Side chains at the interface of a minibinder and a halobacterial methyltransferase

Our target is a methyltransferase family protein from Halobacteria, possibly a single domain of it. The site we are looking at combines strand residues with the loops around them.

Here is the target: MAAETAPTVLDVGCGANKRDPGAIGLDLRAYADVDVVADLDSATGLPFEANRFDEVLAYSVLEHVRDLPQTMAELHRIATPGGTIRGKVPHWRDRNAYVDPTHEQLFDERTFDFWDPTTEHGAMEYFDVEFRVRRARRIRRVQFWKSRPIAFELEVVK

And here is the starting minibinder, 87 residues long: MKEKEFEIEDRGKKKRFKATYFPESETTSIKDKETGESLISGIKFVESGEDIASIIVGDEVPNFDLLIALSSESRKKFRKEVLKLVQ

Computed backbone of the complex, before any changes:
């Protein structure tokens, strides 16, 4: 029979260069390697059916969305059960987080906890979709002047 | 209205499509040639260097399962074939 296939990966906000060459590339702009031009803030949602991606990459993109809860719900919908959302966002203590006029919100190591009911913040159950926070930590730098974004990894629970 | 049929080979299997381009709306629809099943309808393709990207056009979200099912190399060939039709 057919060999087991590689994971299906979506790279949201992929820009001109997909982080994973085999991924479906999604961006608001039509760069050369973008497979789908779409807006994460679209009222109609993303152009994918539920449970399609084993991994969603979201590097330096979530800080630009206007409705983060809506975007998180869409990422949850299109990812497979047990799938992974991984990426980076600027930390609120880094100057680049608030000097960039295209940023819509700030992030803290605990921001994603609000979607994880096993945490203090997630126990308030503000949201209808569940993630498990596997990692949400500022990256370490030797150079003290460099930004230290939050690297995150979330497991989709459904 | 313009139409073309084309074939791509994806991981050793041949897949045949019929693409129909509607100039008034600038949208394209894709059908599986062998089953007649509509795979994508009402989307607009934009040129992106030597590649193309899909855009959602109209009132309904299209199903992109076709793109997801193809290998990365086959997606590029597919988008190039559709671009030839809409140019």
């Amino acid at each position: 029979m057919a060999a087991e296939t590689a994971p299906t990966v979506l790279d949201v906000g992929c820009g001109a260069n997909k982080r994973d060459p085999g991924a479906i590339g999604l961006d608001l702009r039509a760069y050369a390697d973008v497979d789908v031009v779409a807006d994460l803030d679209s009222a109609t949602g993303l152009p994918f059916e539920a449970n399609r991606f084993d991994e969603v990459l979201a590097y330096s993109v979530l800080e630009h969305v206007r409705d983060l809860p809506q975007t998180m719900a869409e990422l949850h919908r299109i990812a497979t059960p047990g799938g992974t959302i991984r990426g980076k966002v600027p930390h609120w203590r880094d100057r680049n987080a608030y000097v960039d006029p295209t940023h819509e919100q700030l992030f803290d190591e605990r921001t994603f906890d609000f979607w994880d009911p096993t945490t203090e913040h997630g126990a308030m159950e503000y949201f209808d979709v569940e993630f498990r926070v596997r990692r949400a930590r500022r990256i370490r730098r030797v150079q003290f002047w460099k930004s230290r974004p939050i690297a995150f990894e979330l497991e989709v629970v459904k | 209205m313009k139409e073309k049929e084309f074939e791509i080979e994806d991981r050793g299997k041949k897949k045949r499509f019929k693409a129909t381009y509607f100039p008034e709306s600038e949208t394209t629809s894709i059908k599986d040639k062998e089953t007649g099943e509509s795979l994508i309808s009402g989307i607009k393709f934009v040129e992106s260097g030597e590649d193309i990207a899909s855009i959602i056009v109209g009132d309904e979200v299209p199903n992109f399962d076709l793109l997801i099912a193809l290998s990365s190399e086959s997606r590029k060939k597919f988008r190039k074939e559709v671009l030839k039709l809409v140019q």

Every structure and every binding outcome that follows is a computer prediction, with nothing measured.

On the target, the site includes I24, V36 and V37 in strands, and D35, P47, F48 and R52 in loops. At the start, binder V61 and F64 rest against target P47, binder I68 lies against target R52 and F53, and binder R75 and R79 form salt bridges with target D35. Each trial alters the best design so far, which we call the working design, and is judged against it.

We begin with I56Y. Predicted binding affinity following this substitution turns out far lower. Binder I56, in a loop, only grazes target V37, and with tyrosine there the binder cannot be placed reliably. The larger ring may be hard to accommodate in this design, though so slight a contact explains little. We keep the starting design.

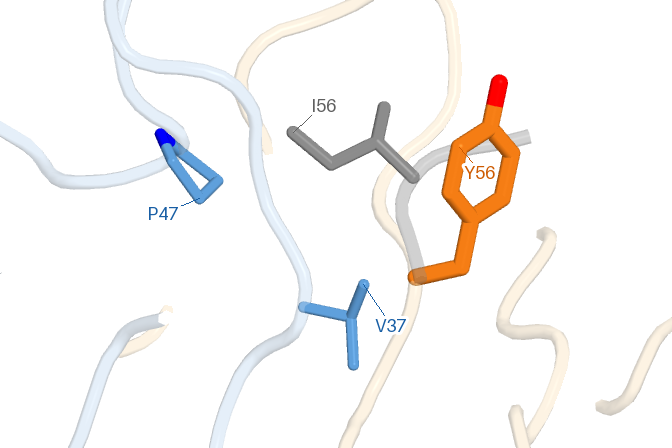
I56Y is laid onto the earlier design's pose near target V37 and P47, with the old side chain gray, the new one orange and target residues blue. Each close-up shows one of several predicted models, with close polar atoms joined by dashes; the text goes by what most predictions agree on, which may be fewer bonds.

With I55A in place, modelled binding is much weaker than for the working design. Binder I55 sits in a strand and just brushes target V37, and the alanine variant finds no dependable fit. Isoleucine favors strand structure more than alanine does, so the loss may lie in the binder's own shape. I55 stays.

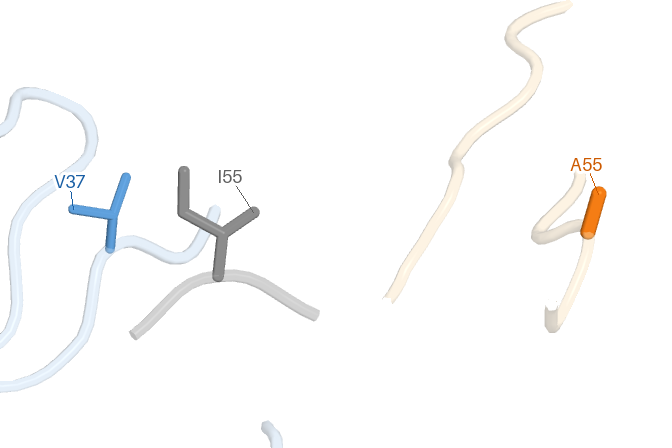
I55A is overlaid on the earlier pose beside target V37.

In the variant combining S54F and L67D, predicted recognition of the target is far poorer. Binder S54, in the same strand, lightly touches target D35 and V37, while binder L67, in the first helix, skims target I24 and V36. No clear binding arrangement emerges afterward. A bulky ring could crowd the strand, or a carboxylate could be costly near nonpolar groups, and we cannot separate the two. Neither is kept.

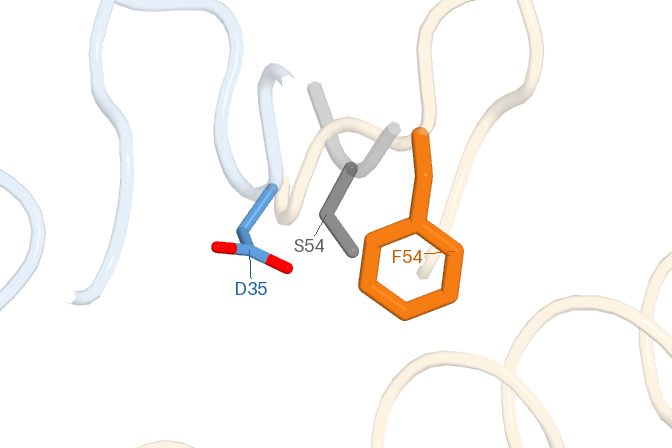
S54F is superimposed on the earlier pose near target D35.

For the L67V variant, binding is expected to deteriorate. The leucine's light contact with target I24 and V36 gives way to an uncertain placement of the whole binder. Valine is still nonpolar, but it is shorter and less comfortable in a helix, which may be the difficulty. We retain leucine.

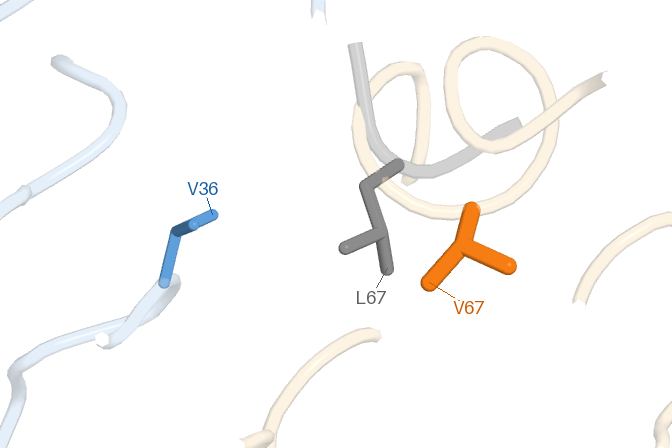
L67V is shown with target V36.

Taken together, F64Y and R79E are a large predicted setback. Binder F64 lies in a loop against target P47 and F48, and binder R79, in the second helix, pairs with target D35. The variant has no trustworthy bound structure. Plausibly the glutamate repels that aspartate, or the new hydroxyl sits badly in a nonpolar patch. Both substitutions are dropped.

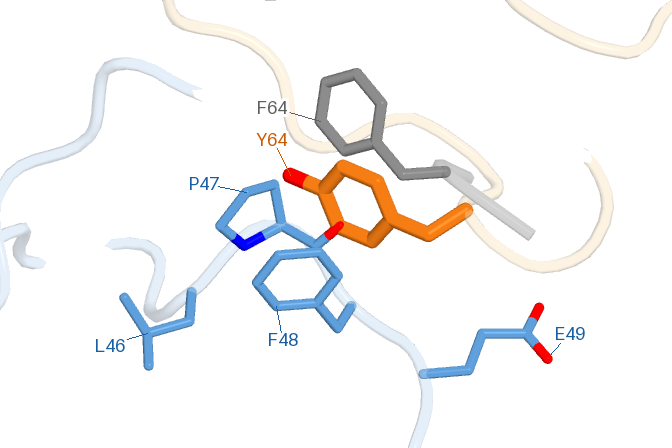
F64Y is laid onto the earlier pose with target L46, P47, F48 and E49.

The F64L variant's computed affinity rises far above that of the working design. Where phenylalanine meets target P47 and F48, leucine meets V36 and P47. Elsewhere, binder S48 gains a backbone hydrogen bond with target A32, binder I52 settles against that alanine, and binder D65 presses against target R52. A smaller, more adaptable hydrophobic side chain may let the whole binder seat better. F64L enters the working design.

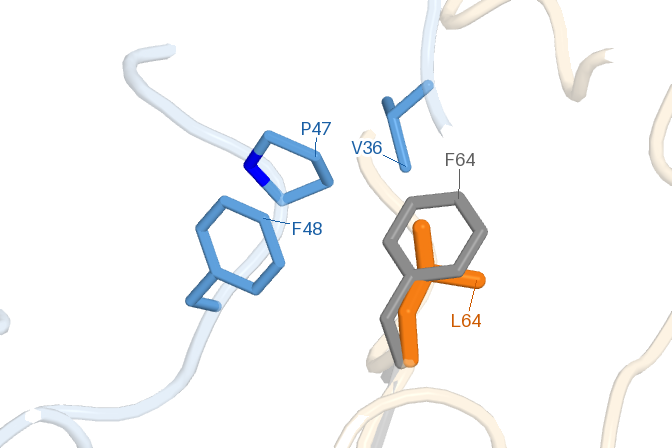
F64L appears with target V36, P47 and F48.

Following I68E and S72K, predicted affinity turns out much lower. Binder I68, in the first helix, now nestles among target I24, F48, R52 and F53, and binder S72, in the second, hydrogen bonds to the backbone of target P21. The variant cannot be positioned with any certainty. Charge in a largely hydrophobic spot is a likely cost, although losing the serine could matter too. We keep neither.

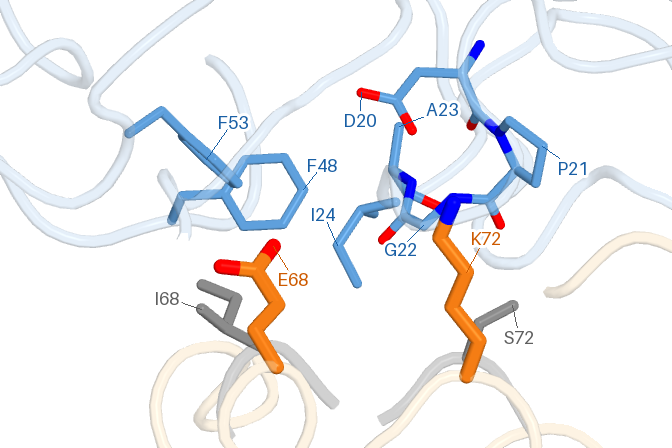
I68E and S72K are overlaid on the earlier pose with target P21, G22, I24, F48 and F53 among the residues drawn.

With I52S and I56Y in place, predicted binding is stronger than for the working design. At binder strand position 52, serine gives up the contact with target A32, while binder Y56 lies firmly against the target V37 that isoleucine only grazed. Backbone pairing shifts, as binder G49 bonds to target A30 and binder S48 releases target A32. Binder N63 also loses a hydrogen bond to target E49, and binder D65 its packing against target R52.

Recall that I56Y alone fares badly in the starting design. Its effect seems to depend on context, perhaps on L64, S52 or both. Both new substitutions are carried forward.

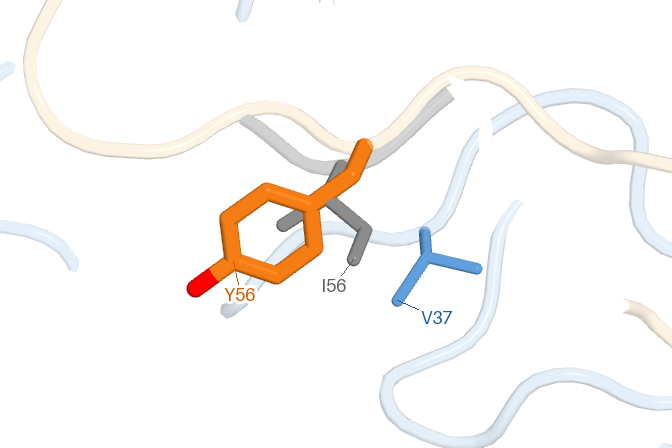
I56Y is shown beside target V37.

In the R75V variant, modelled recognition of the target is much poorer. From the second helix, binder R75 hydrogen bonds to the backbone of target G22 and A23, leans on I24 and forms a salt bridge with D35. Valine can supply none of those polar interactions, and no convincing complex results. The arginine's contacts apparently outweigh its closeness to the positive target K18, and it stays.

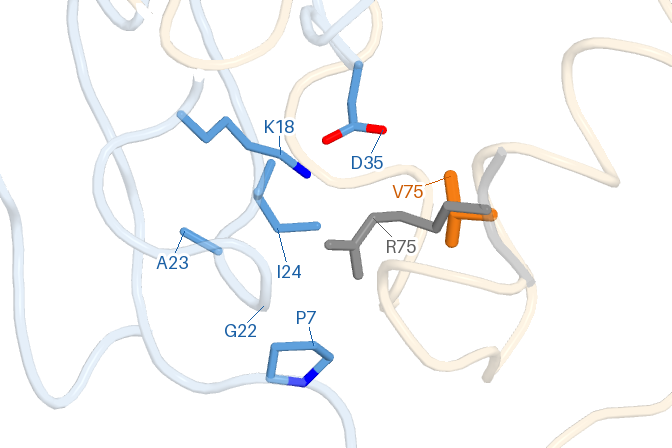
R75V is superimposed on the earlier pose with target P7, K18, G22, A23, I24 and D35.

For the variant with L67G and I68N, binding is predicted to deteriorate sharply. Binder L67 currently rests on target D35, and binder I68 on target I24. Once they are replaced, the binder's position is unresolved. The pair removes hydrophobic surface and introduces poor helix formers, so either packing or folding could suffer. We set both aside.

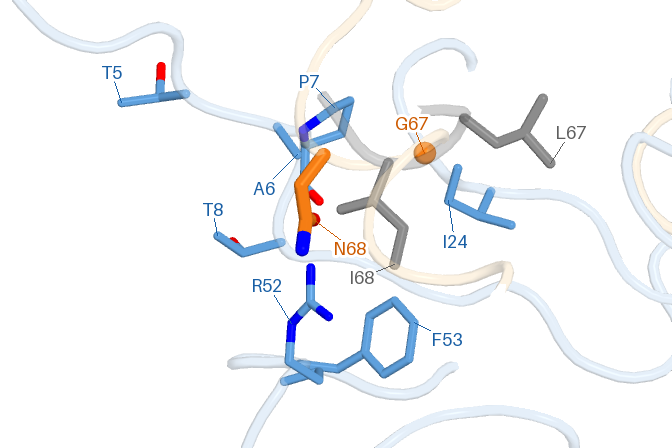
I68N and L67G are laid onto the earlier pose near target residues including P7, I24, R52 and F53.

K15R comes out as a neutral change in predicted binding. Neither lysine nor arginine at this binder strand position makes a lasting target contact, and the positive charge is conserved, which probably explains the result. The working design keeps its lysine.

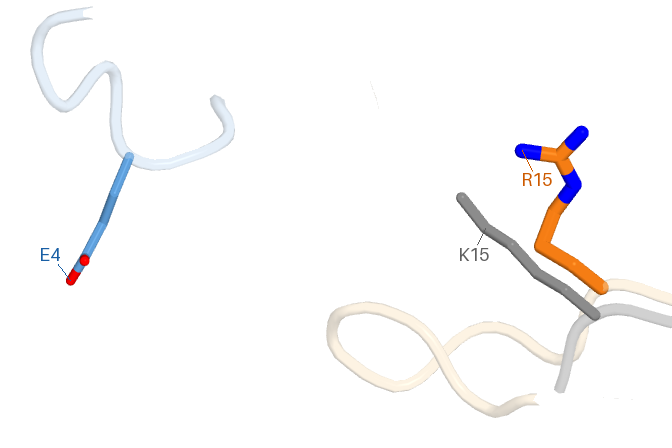
K15R is shown with target E4.

With I68M and S72P, computed affinity sinks far below that of the working design. Methionine keeps the isoleucine's contact with target I24 and also reaches D35 and V36. Proline, however, loses the serine's hydrogen bond to target P21 and its snug contact with G22, and merely brushes both. Binder L64 comes away from target F48, and binder R75 and R79 lose hydrogen bonds to the backbone of target G22 and V34, respectively. Either substitution might displace the helices, so extra contacts at one position are no guarantee. Neither is retained.

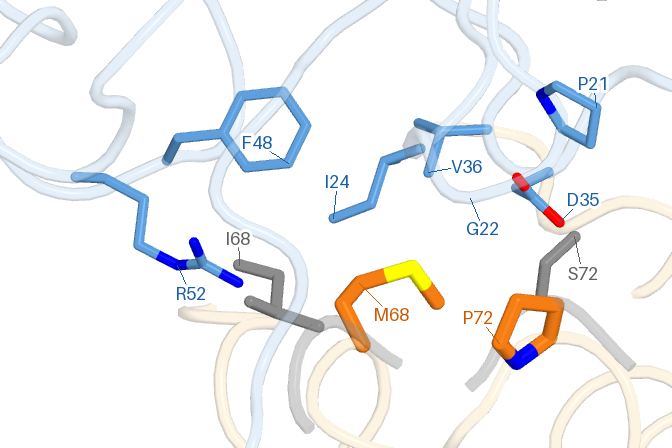
I68M and S72P appear with target P21, G22, I24, D35, V36, F48 and R52.

Predicted affinity following V61D and A69N turns out far lower. Binder V61 sits in a loop against target P47, whereas binder A69, in the first helix, hardly reaches target A6. The variant yields no reliable docking. Putting a charge against the proline ring looks the likelier problem, but this trial does not isolate it. Both are discarded.

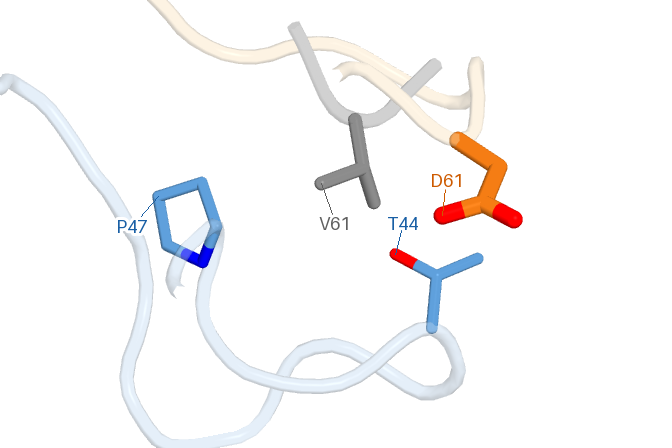
V61D is shown with target T44 and P47.

With R11D and G49V in place, binding is expected to be much weaker. Both are binder loop positions: R11 hydrogen bonds to the backbone of target T5, and G49 pairs backbone to backbone with target A30. How the variant would sit is unclear. Aspartate's side chain cannot donate that hydrogen bond, and valine may resist a backbone shape that glycine allows. The working design is unchanged.

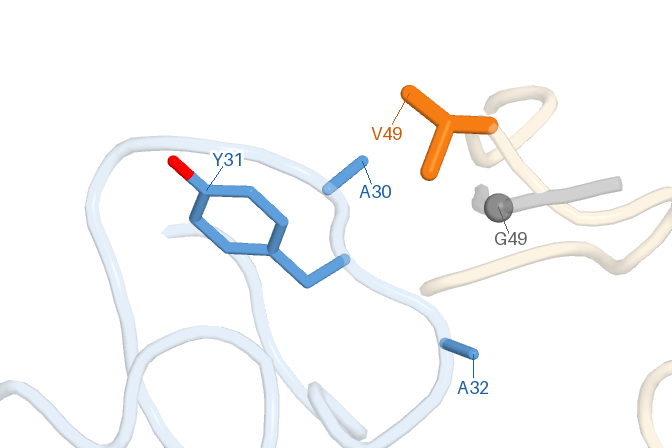
G49V appears beside target A30, Y31 and A32.

In the variant carrying E47K and F78L, predicted recognition is far better. Binder strand position 47 only skims target A30, before and after, and position 78 in the second helix has no persistent target contact in either form. The differences appear elsewhere. Binder R11, P62 and D65 gain packing against target E4, P47 and E49, respectively. Meanwhile, binder L64 leaves target F48, binder D65 loses its salt bridge to target R52, and binder R75 its bond to target G22.

These contacts do not explain so large a gain, and an effect within the binder's fold is only a guess. We carry both substitutions forward.

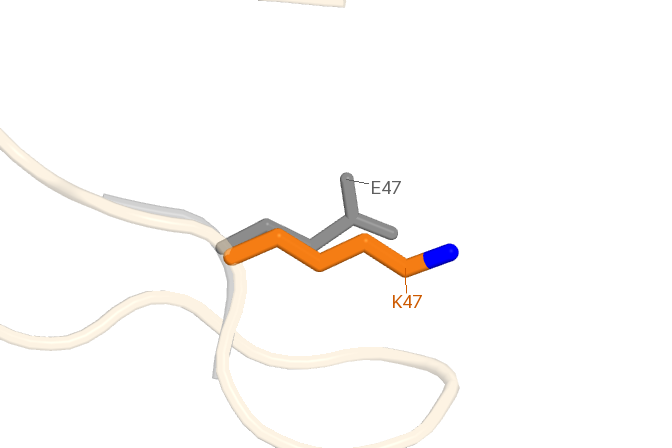
E47K is shown with no target residue close enough to draw.

For the I55Y variant, modelled binding deteriorates greatly. Like isoleucine, tyrosine at this strand position makes backbone hydrogen bonds with target D35 and V37. Binder V46 and S48 gain contacts with target A30, and binder S52 with target A32, while binder R79 loses its hydrogen bond to the backbone of that same A32. The ring may disturb how the binder sits, but the contacts give no clear reason. Isoleucine stays.

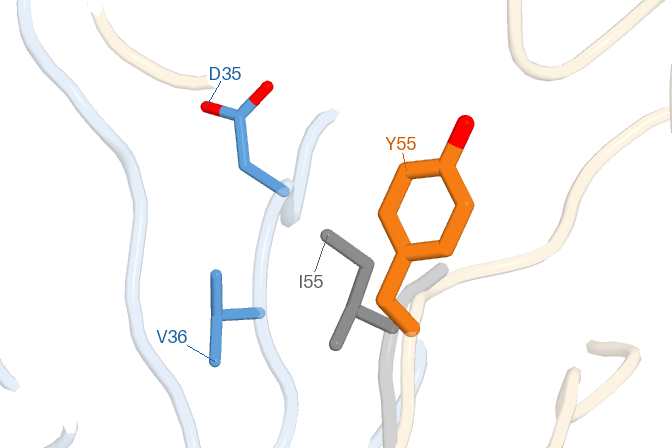
I55Y is shown with target D35 and V36.

The best design of the series therefore carries E47K, I52S, I56Y, F64L and F78L. It is predicted to bind far better than the start, with a confidently modelled interface.

Here is its sequence: MKEKEFEIEDRGKKKRFKATYFPESETTSIKDKETGESLISGIKFVKSGEDSASIYVGDEVPNLDLLIALSSESRKKLRKEVLKLVQ

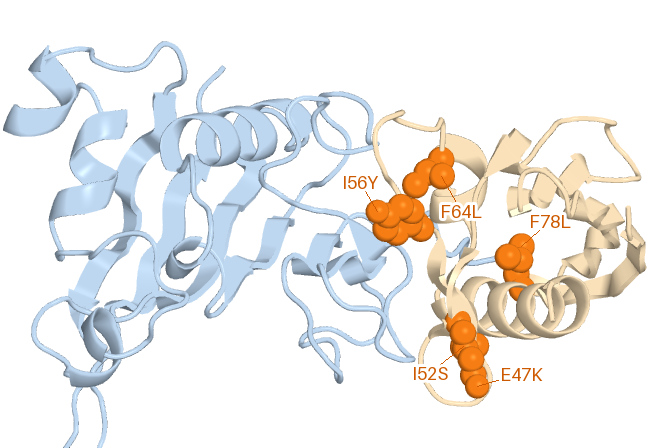
The whole final complex has the target in pale blue and the binder in pale orange, with side chains that differ from the start as orange spheres.

So what does this target want from a binder? The predictions favor backbone pairing, from binder I55 and V57 to the target's D35 to V37 stretch, and from binder G49 to target A30. Position 55 does better with isoleucine than with alanine or tyrosine, while tyrosine at 56 is favored only in designs that also have L64 and S52. Alongside, the predictions favor medium-sized hydrophobic side chains: binder V61 and L64 around target P47, binder I68 against target I24, F48 and R52, and leucine at binder position 67. Leucine over phenylalanine at 64 is the one gain traced to a single substitution.

On the polar side, the favored designs keep binder R75 and R79 at target D35, with binder S72 and R11 bonding to the target's backbone. Binder K47 and L78 are favored as a pair, for reasons that remain unclear. What the predictions advise against is removing R75 and, on the less direct evidence of paired substitutions, placing acidic side chains at the hydrophobic contacts or opposite target D35, or putting glycine or proline into the contacting helices.